Shaping a nanobody against a Deinococcus TY-Chap protein

The target, from a Deinococcus TY-Chap central domain-containing protein: MTQPSSPLVEKYAAILTEEGYTATVDSEGDLYFRVEGGHYFLRVNEDDTLSFILLYPNFYGIKSDADRRRALEVASEVNTRVKLVKVFVANNDTQASVEVLLANESDFRTVFARALGQLRAGVTRFREIVRERAEWPHNVLKA

The starting nanobody: EVQLVESGGGVVQPGGSLRLSCVASRIFSNMVVMAWYRQTPGNQRDWLATIFLDGFTKYADSVKGRFTVSRDNAKNTVYLQMNSLRPEDTALYYCRDKIYGYWGQGTLVTVSS

A model of the two together, with the target as the first chain:
Amino acid sequence: MTQPSSPLVEKYAAILTEEGYTATVDSEGDLYFRVEGGHYFLRVNEDDTLSFILLYPNFYGIKSDADRRRALEVASEVNTRVKLVKVFVANNDTQASVEVLLANESDFRTVFARALGQLRAGVTRFREIVRERAEWPHNVLKA
Amino acid sequence: EVQLVESGGGVVQPGGSLRLSCVASRIFSNMVVMAWYRQTPGNQRDWLATIFLDGFTKYADSVKGRFTVSRDNAKNTVYLQMNSLRPEDTALYYCRDKIYGYWGQGTLVTVSS
């Protein structure tokens, strides 16, 4: 039997659709959306309706200890420089999240795009740094 | 090439308890979003519970208060603790990685007097 979605999840899904995102609420009540090939979750805690979390899981693969060390170092650098976003490694997954507190539920529409922008800026910066370091292996003596 | 393996099913009396395990292969799953389902013959799989990597959980109304999902990242394992079991809980129980869409093979739970 399909679990009914919460009213707030449905409200936010409608707002995302109105704003031009491809938004889906699945049969388990999880809200997803896609932007430029990225697959994101929007999580709402019904016990705390004055907040939401954007989550972008598994955006960088960890196959080795070297990958893990790199991801941890780059995540720390990004978190120092990019507002709002948290980039982190847990259970061999590299994730980015933005956790937002709201004064009113009606503020979601006005803050969502900026919050997503900061999350995506963090992911972009992470990828840039990783690419720059991969391009330097032949010049390790200059690093 | 086995991605997810459920275990812990068995036969139990009404009011009893069981703990199911779902071991995920680290090659295929980091357990970012994991969920439990159950299925009876001739029916669709019913969602029961979801657990996120940070420990956030959600439950279907039918099992809220009786079932608890948890995780042990060191063992790459998700658990379903089932208490106060009823005959209508008799089903094949599956875990699923919701990021990649993997399903386990299922483990059978039978609640009978």
């Amino acid at each position: 039997m399909t679990q009914p979605s919460s009213p707030l999840v449905e409200k936010y899904a409608a707002i995302l659709t109105e704003e031009g995102y491809t938004a889906t609420v699945d049969s388990e009540g999880d809200l997803y959306f896609r932007v430029e090939g990225g697959h994101y979750f929007l999580r709402v805690n019904e016990d705390d309706t004055l907040s939401f979390i954007l989550l972008y899981p598994n955006f960088y693969g960890i196959k080795s200890d070297a990958d893990r060390r790199r991801a941890l170092e780059v995540a720390s650098e990004v978190n120092t420089r990019v507002k709002l976003v948290k980039v982190f490694v847990a259970n061999n997954d590299t994730q980015a999240s933005v956790e937002v507190l709201l004064a009113n539920e009606s503020d979601f529409r006005t803050v969502f795009a900026r919050a997503l922008g900061q999350l995506r800026a963090g992911v972009t910066r992470f990828r840039e740094i990783v690419r720059e370091r991969a391009e330097w292996p032949h010049n390790v003596l200059k690093a | 090439e086995v991605q997810l393996v459920e275990s812990g099913g068995g036969v139990v009396q009404p009011g009893g308890s069981l703990r199911l395990s779902c071991v995920a292969s680290r090659i295929f799953s980091n357990m970012v979003v994991m969920a439990w389902y159950r299925q009876t013959p001739g029916n669709q799989r019913d969602w029961l519970a979801t657990i996120f990597l940070d420990g956030f959980t959600k439950y279907a109304d039918s099992v809220k208060g009786r079932f608890t999902v948890s995780r042990d990242n060191a063992k790459n394992t998700v658990y379903l603790q089932m208490n106060s079991l009823r005959p209508e809980d008799t089903a094949l129980y599956y875990c699923r990685d919701k990021i990649y869409g993997y399903w386990g093979q299922g483990t059978l739970v039978t609640v009978s007097s």

The site is a set of target strands and loops, with hydrophobic Phe41 and Leu55, positive Arg43, an acidic cluster (Asp26, Glu28, Asp30) and a polar loop from Asn91 to Asp93. Numbering is sequential along each chain, not by an antibody scheme, and every substitution is in the binder. All structures and binding effects here come from computation, not measurement.

Does Phe52His leave predicted binding better or worse than that of the starting design? Much worse. In the binder's CDR2 loop, Phe52 rests against target Phe41, Arg43 and Leu55, while the histidine variant has no reliable placement. A smaller, more polar ring probably covers this largely nonpolar surface poorly. The starting design remains the current lead.

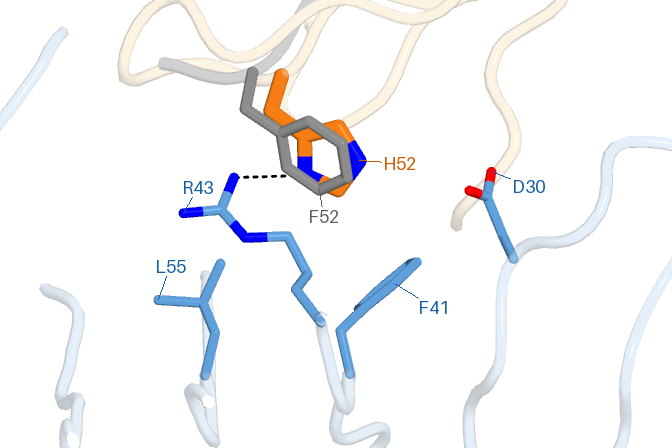
Phe52His near target Phe41, Arg43 and Leu55, with the old side chain gray, the new one orange and target residues blue. Here and below, any dashes link polar atoms that lie close in one sampled model; a bond that most other predictions lack is treated as absent in the text.

Does modelled binding get worse or better with Leu53Phe and Phe56Tyr, both in CDR2? Far better. Binder Leu53 touches target Ala90, whereas phenylalanine reaches Leu55, Phe88 and Gln95. Binder Tyr56 keeps the old ring's contacts with target Arg43 and Asn45 and adds a hydrogen bond to the Glu46 backbone. Broader hydrophobic packing and the new hydroxyl may both help, though this step cannot separate them. Both are carried forward.

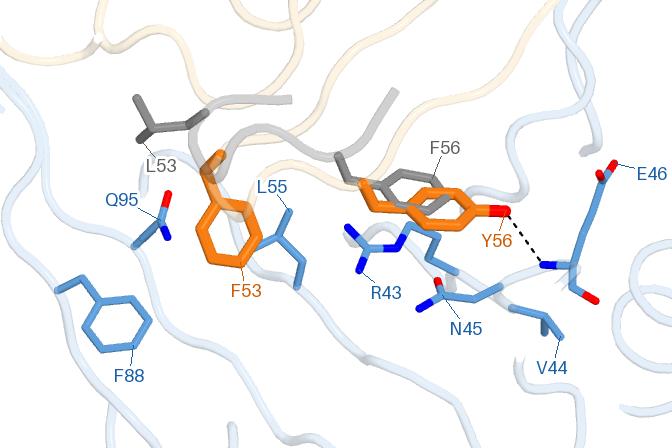
Leu53Phe and Phe56Tyr near target Arg43, Asn45, Glu46, Leu55, Phe88 and Gln95.

In what direction, if any, do Val32Ala and Ile99Val move predicted binding? Upward. In CDR1, binder Val32 lies against target Pro57, while alanine only grazes Leu55, Pro57 and Gln95. In CDR3, Val99 keeps isoleucine's contacts with target Pro57 and Asn58 but gives up Phe41. Binder Ser29 and Asn30 gain hydrogen bonds to target Asn92 and Asp93, respectively, so the smaller side chains may let CDR1 settle differently. The pair joins the current lead.

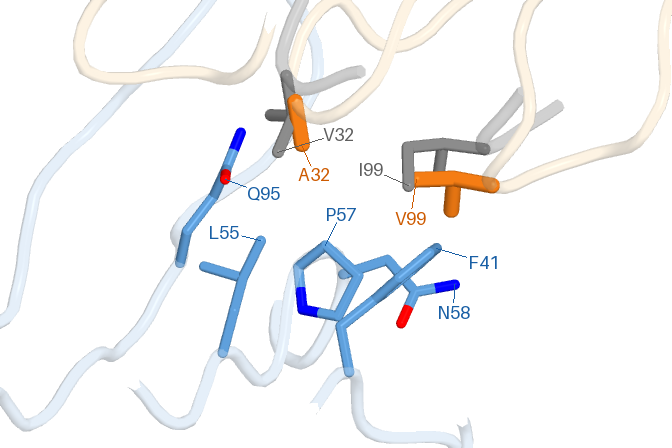
Val32Ala and Ile99Val near target Phe41, Leu55, Pro57, Asn58 and Gln95.

Are Arg26Leu and Lys98Asn a good or a bad idea for binding? A very bad one, by prediction, and no dependable pose emerges. Binder Arg26 in CDR1 sits near target Arg68, a like charge, but Lys98 in CDR3 forms salt bridges with target Asp26, Glu28 and Asp30. Short, neutral asparagine cannot replace those bridges, which is the likelier cause, although neither substitution is tried alone. Both are dropped.

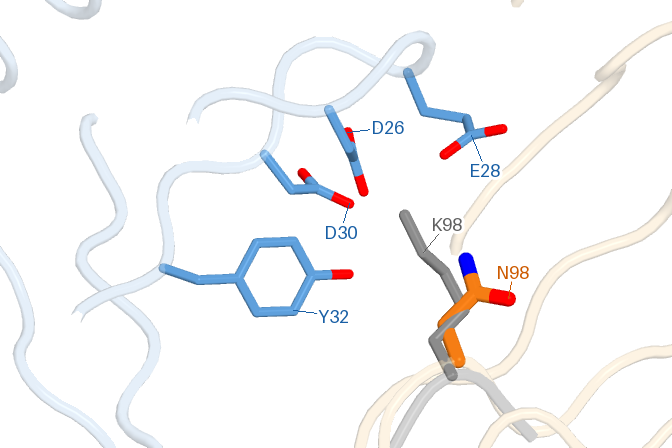
Lys98Asn near target Asp26, Glu28, Asp30 and Tyr32, with the variant laid onto the earlier design's pose.

True or false: with Ala32Asp and Phe53Ala, the binder is expected to bind less tightly than the current lead. True, by a wide margin, and its position becomes uncertain. Alanine removes the binder ring that covers target Leu55, Phe88 and Ser97, while aspartate brings a charge near target Leu55 and Pro57. Either could be costly, and neither is kept.

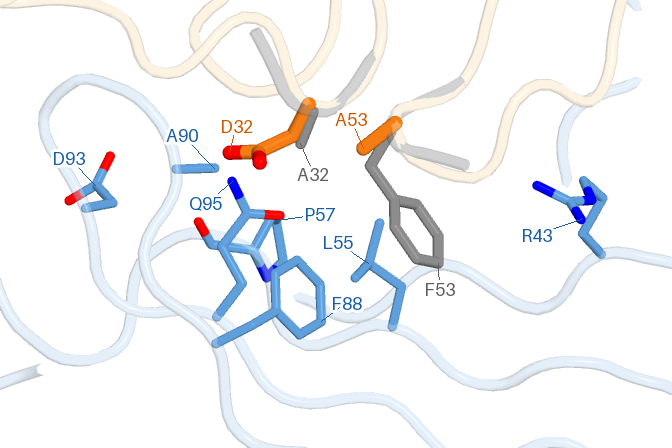
Ala32Asp and Phe53Ala near target Leu55, Pro57, Phe88 and Gln95, with the variant laid onto the earlier design's pose.

Do Met31Ala and Phe52Ile leave modelled binding better or worse? Much worse, with no trustworthy pose. In the current lead, which stands, binder Met31 touches target Asn91 and Phe52 lies against target Arg43. Branched isoleucine offers no flat face to the arginine, a plausible loss, but shortening Met31 may also contribute.

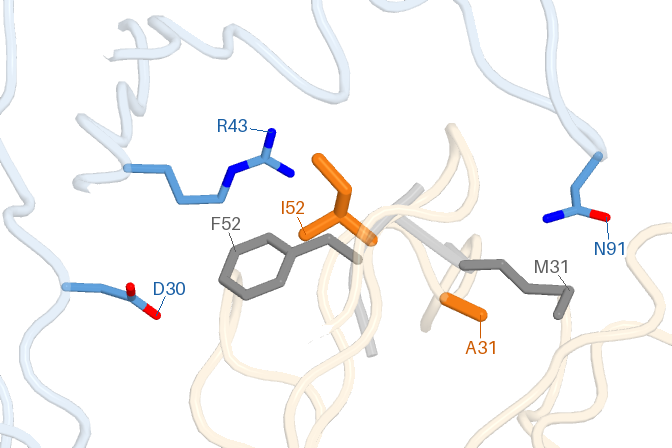
Met31Ala and Phe52Ile near target Asp30, Arg43 and Asn91.

Does predicted binding get worse or better with Phe28Trp and Tyr100His? Worse. Binder Phe28 in CDR1 only brushes target Asn92, whereas tryptophan also spreads over target Ile62 to Asp65 and hydrogen-bonds to the Lys63 backbone. In CDR3, His100 hydrogen-bonds to target Asn58 but lacks tyrosine's bond to Asp93. Binder Ser29 also loses its backbone bonds to target Asn91 and Asn92. The added surface apparently fails to repay these losses, and the pair is set aside.

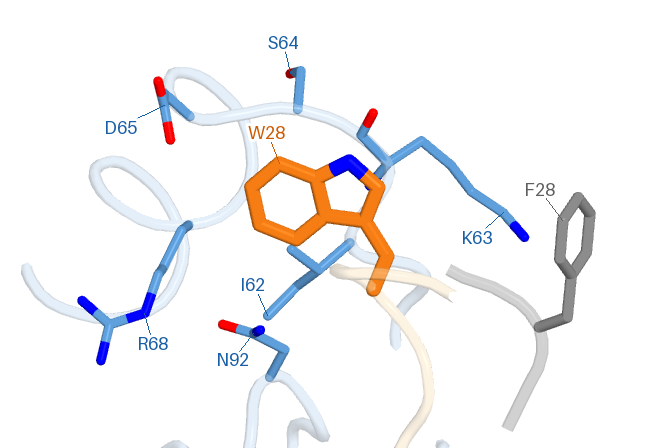
Phe28Trp near target Ile62 to Asp65, Arg68 and Asn92, with the old binder laid onto the new pose.

Which way, if any, do Met31Ser and Asp54Met move computed binding? Sharply downward, leaving no credible placement. Binder Asp54 in CDR2 forms a salt bridge with target Arg43, despite lying near the like-charged Glu99. Methionine forfeits that bridge, and serine shortens the binder side chain touching target Asn91. Their shares of the loss are unknown, and neither is retained.

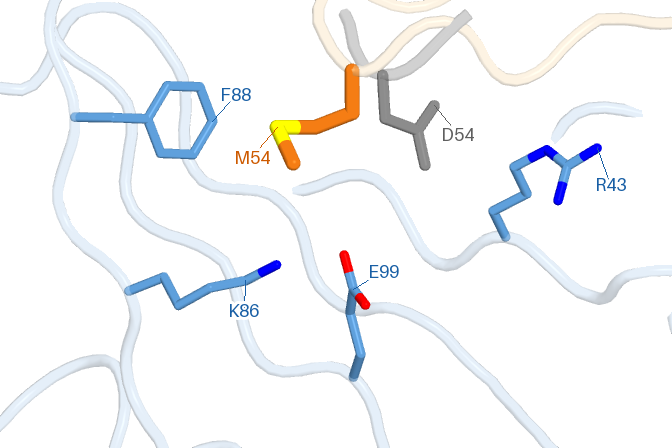
Met31Ser and Asp54Met, with the latter shown near target Arg43, Lys86, Phe88 and Glu99.

Is Phe52Trp a good or a bad idea? Neither, really; predicted binding holds about steady. Binder Phe52 contacts target Arg43, and tryptophan adds Phe41 and Leu55, while binder Ser29 loses its backbone bond to target Asn92. Taken with the histidine and isoleucine variants, this suggests that a large, hydrophobic aromatic ring suits the position. The current lead keeps phenylalanine.

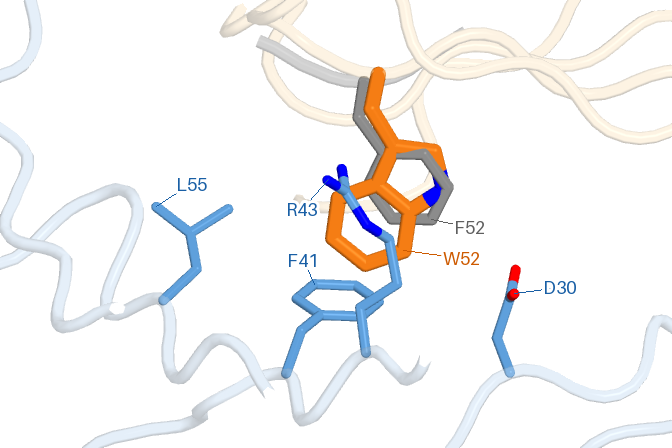
Phe52Trp near target Asp30, Phe41, Arg43 and Leu55.

True or false: the Phe28Leu variant is predicted to bind less tightly than the current lead. False; it is predicted to bind more tightly. Leucine makes no lasting target contact, where phenylalanine skims target Asn92, so the benefit is probably indirect. Binder Arg26 now touches and hydrogen-bonds to target Asn91, and Asn30 packs against target Asp93. Meanwhile binder Ile27 and Ser29 lose bonds to target Asn92, and Met31 leaves target Asn91. This exchange hints at a reseated CDR1, without fully explaining the gain. Leu28 is carried forward.

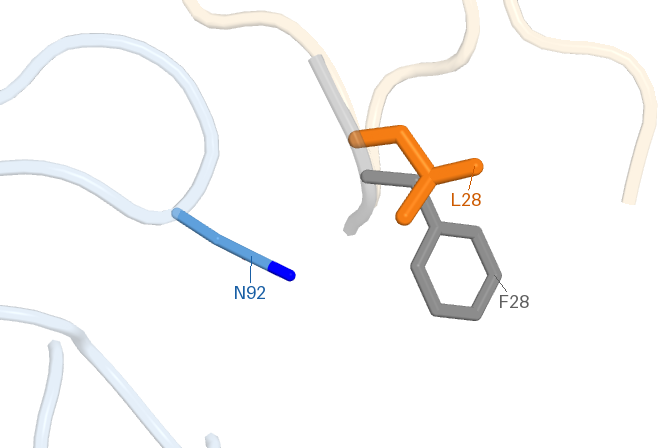
Phe28Leu beside target Asn92.

Do Asp54Tyr and Tyr56Gln leave predicted binding better or worse? Far worse, and the complex cannot be modelled reliably. The binder gives up both the charge paired with target Arg43 and the ring lying against Arg43 and Asn45. Losing both partners of that arginine probably undermines CDR2, so the current lead is unchanged.

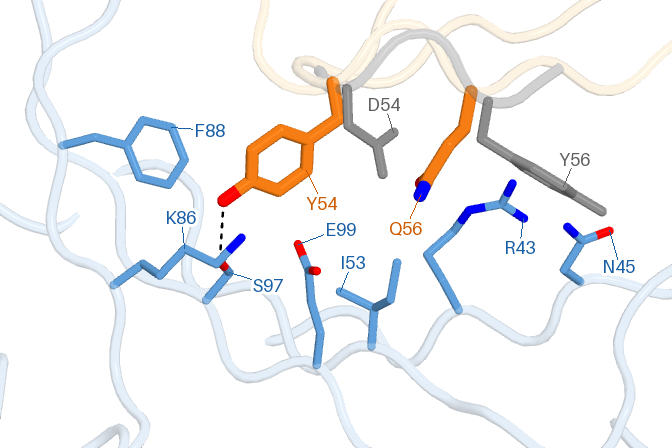
Asp54Tyr and Tyr56Gln near target Arg43, Asn45, Phe88 and Glu99.

Does computed binding get worse or better with Asn30Val? Much worse. Binder Asn30 hydrogen-bonds to target Asp93 and the Pro57 backbone, and touches Ala90. Valine contacts target Asn58 and Asp93, but its side chain cannot hydrogen-bond. Binder Arg26 and Ser29 also lose hold of target Asn91, suggesting that the asparagine positions its whole loop. Asn30 stays.

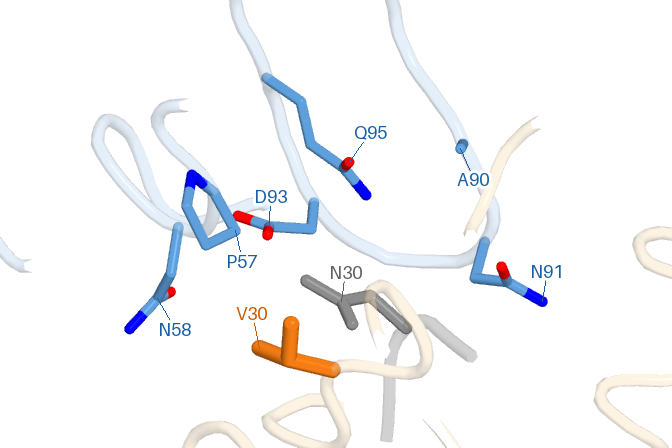
Asn30Val near target Pro57, Asn58, Ala90, Asn91 and Asp93.

In what direction, if any, does Asn30His move modelled binding? Downward, though less steeply than valine. Histidine keeps the hydrogen bond to target Asp93 and touches Asn92, but misses the Pro57 backbone, and binder Arg26 and Ser29 again release target Asn91. Polarity seems to recover only part of what the compact amide provides, and the substitution is dropped.

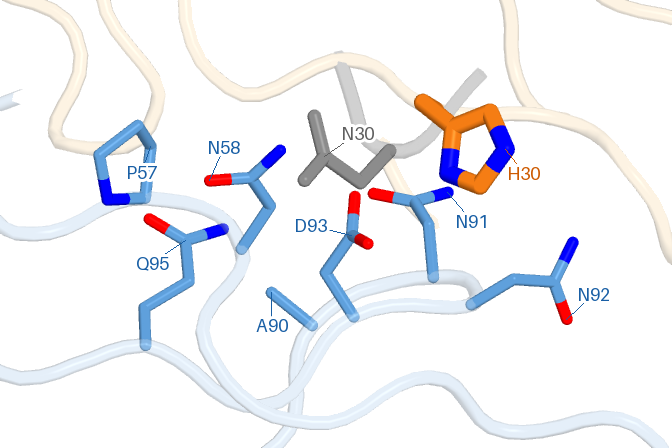
Asn30His near target Pro57, Asn91, Asn92 and Asp93.

Is Tyr56Leu a good or a bad idea? A bad one; predicted binding falls. Leucine still touches target Arg43 but loses tyrosine's contact with Asn45 and its hydrogen bond to the Glu46 backbone. Further off, binder Asn30, Phe53 and Tyr100 lose interactions with target Asp93, Ser97 and Asn58, respectively. Hydrophobic bulk alone appears insufficient here, so Tyr56 remains.

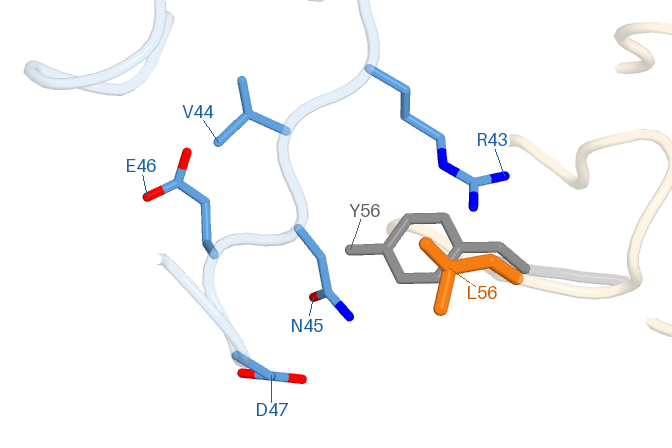
Tyr56Leu near target Arg43, Asn45 and Glu46.

True or false: the variant with Tyr56Arg and Tyr100Phe is expected to bind less tightly than the current lead. True, far less tightly, with no convincing pose. Arginine replaces the binder's ring with a positive charge beside target Arg43. Phenylalanine removes the hydroxyl from binder Tyr100, which hydrogen-bonds to target Asn58 and Asp93. Repulsion and lost hydrogen bonds are both plausible causes, and neither substitution is kept.

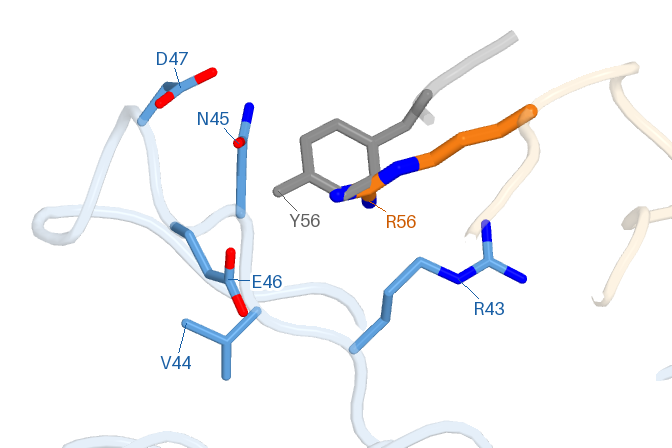
Tyr56Arg and Tyr100Phe, with the former shown near target Arg43, Asn45, Glu46 and Asp47.

The best design overall carries Phe28Leu, Val32Ala, Leu53Phe, Phe56Tyr and Ile99Val. It has a confidently modelled interface and is predicted to bind far better than the start.

Its sequence: EVQLVESGGGVVQPGGSLRLSCVASRILSNMAVMAWYRQTPGNQRDWLATIFFDGYTKYADSVKGRFTVSRDNAKNTVYLQMNSLRPEDTALYYCRDKVYGYWGQGTLVTVSS

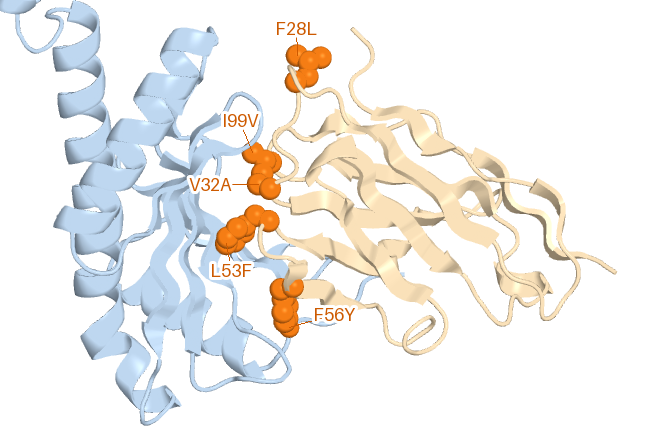
The final complex, with the target pale blue, the binder pale orange and side chains that differ from the start as orange spheres.

Against this target, the predictions favor an aromatic CDR2: phenylalanine or tryptophan at binder position 52 against target Arg43, phenylalanine at 53 over target Leu55 and Phe88, and tyrosine at 56 reaching the target's Glu46 backbone. In CDR1 they favor Asn30, linking target Pro57 and Asp93, along with leucine at 28. The smaller Ala32 and Val99 are favored as a pair.

The preferred models also keep binder Asp54 paired with target Arg43, Lys98 in the target's acidic cluster, and Tyr100 bonded to target Asn58 and Asp93, although these positions are only ever changed alongside others. The predictions argue against removing those charges or that hydroxyl, and most directly against histidine at 52, leucine at 56, and valine or histidine at 30. Extra contact from a larger side chain is no assurance of better predicted binding.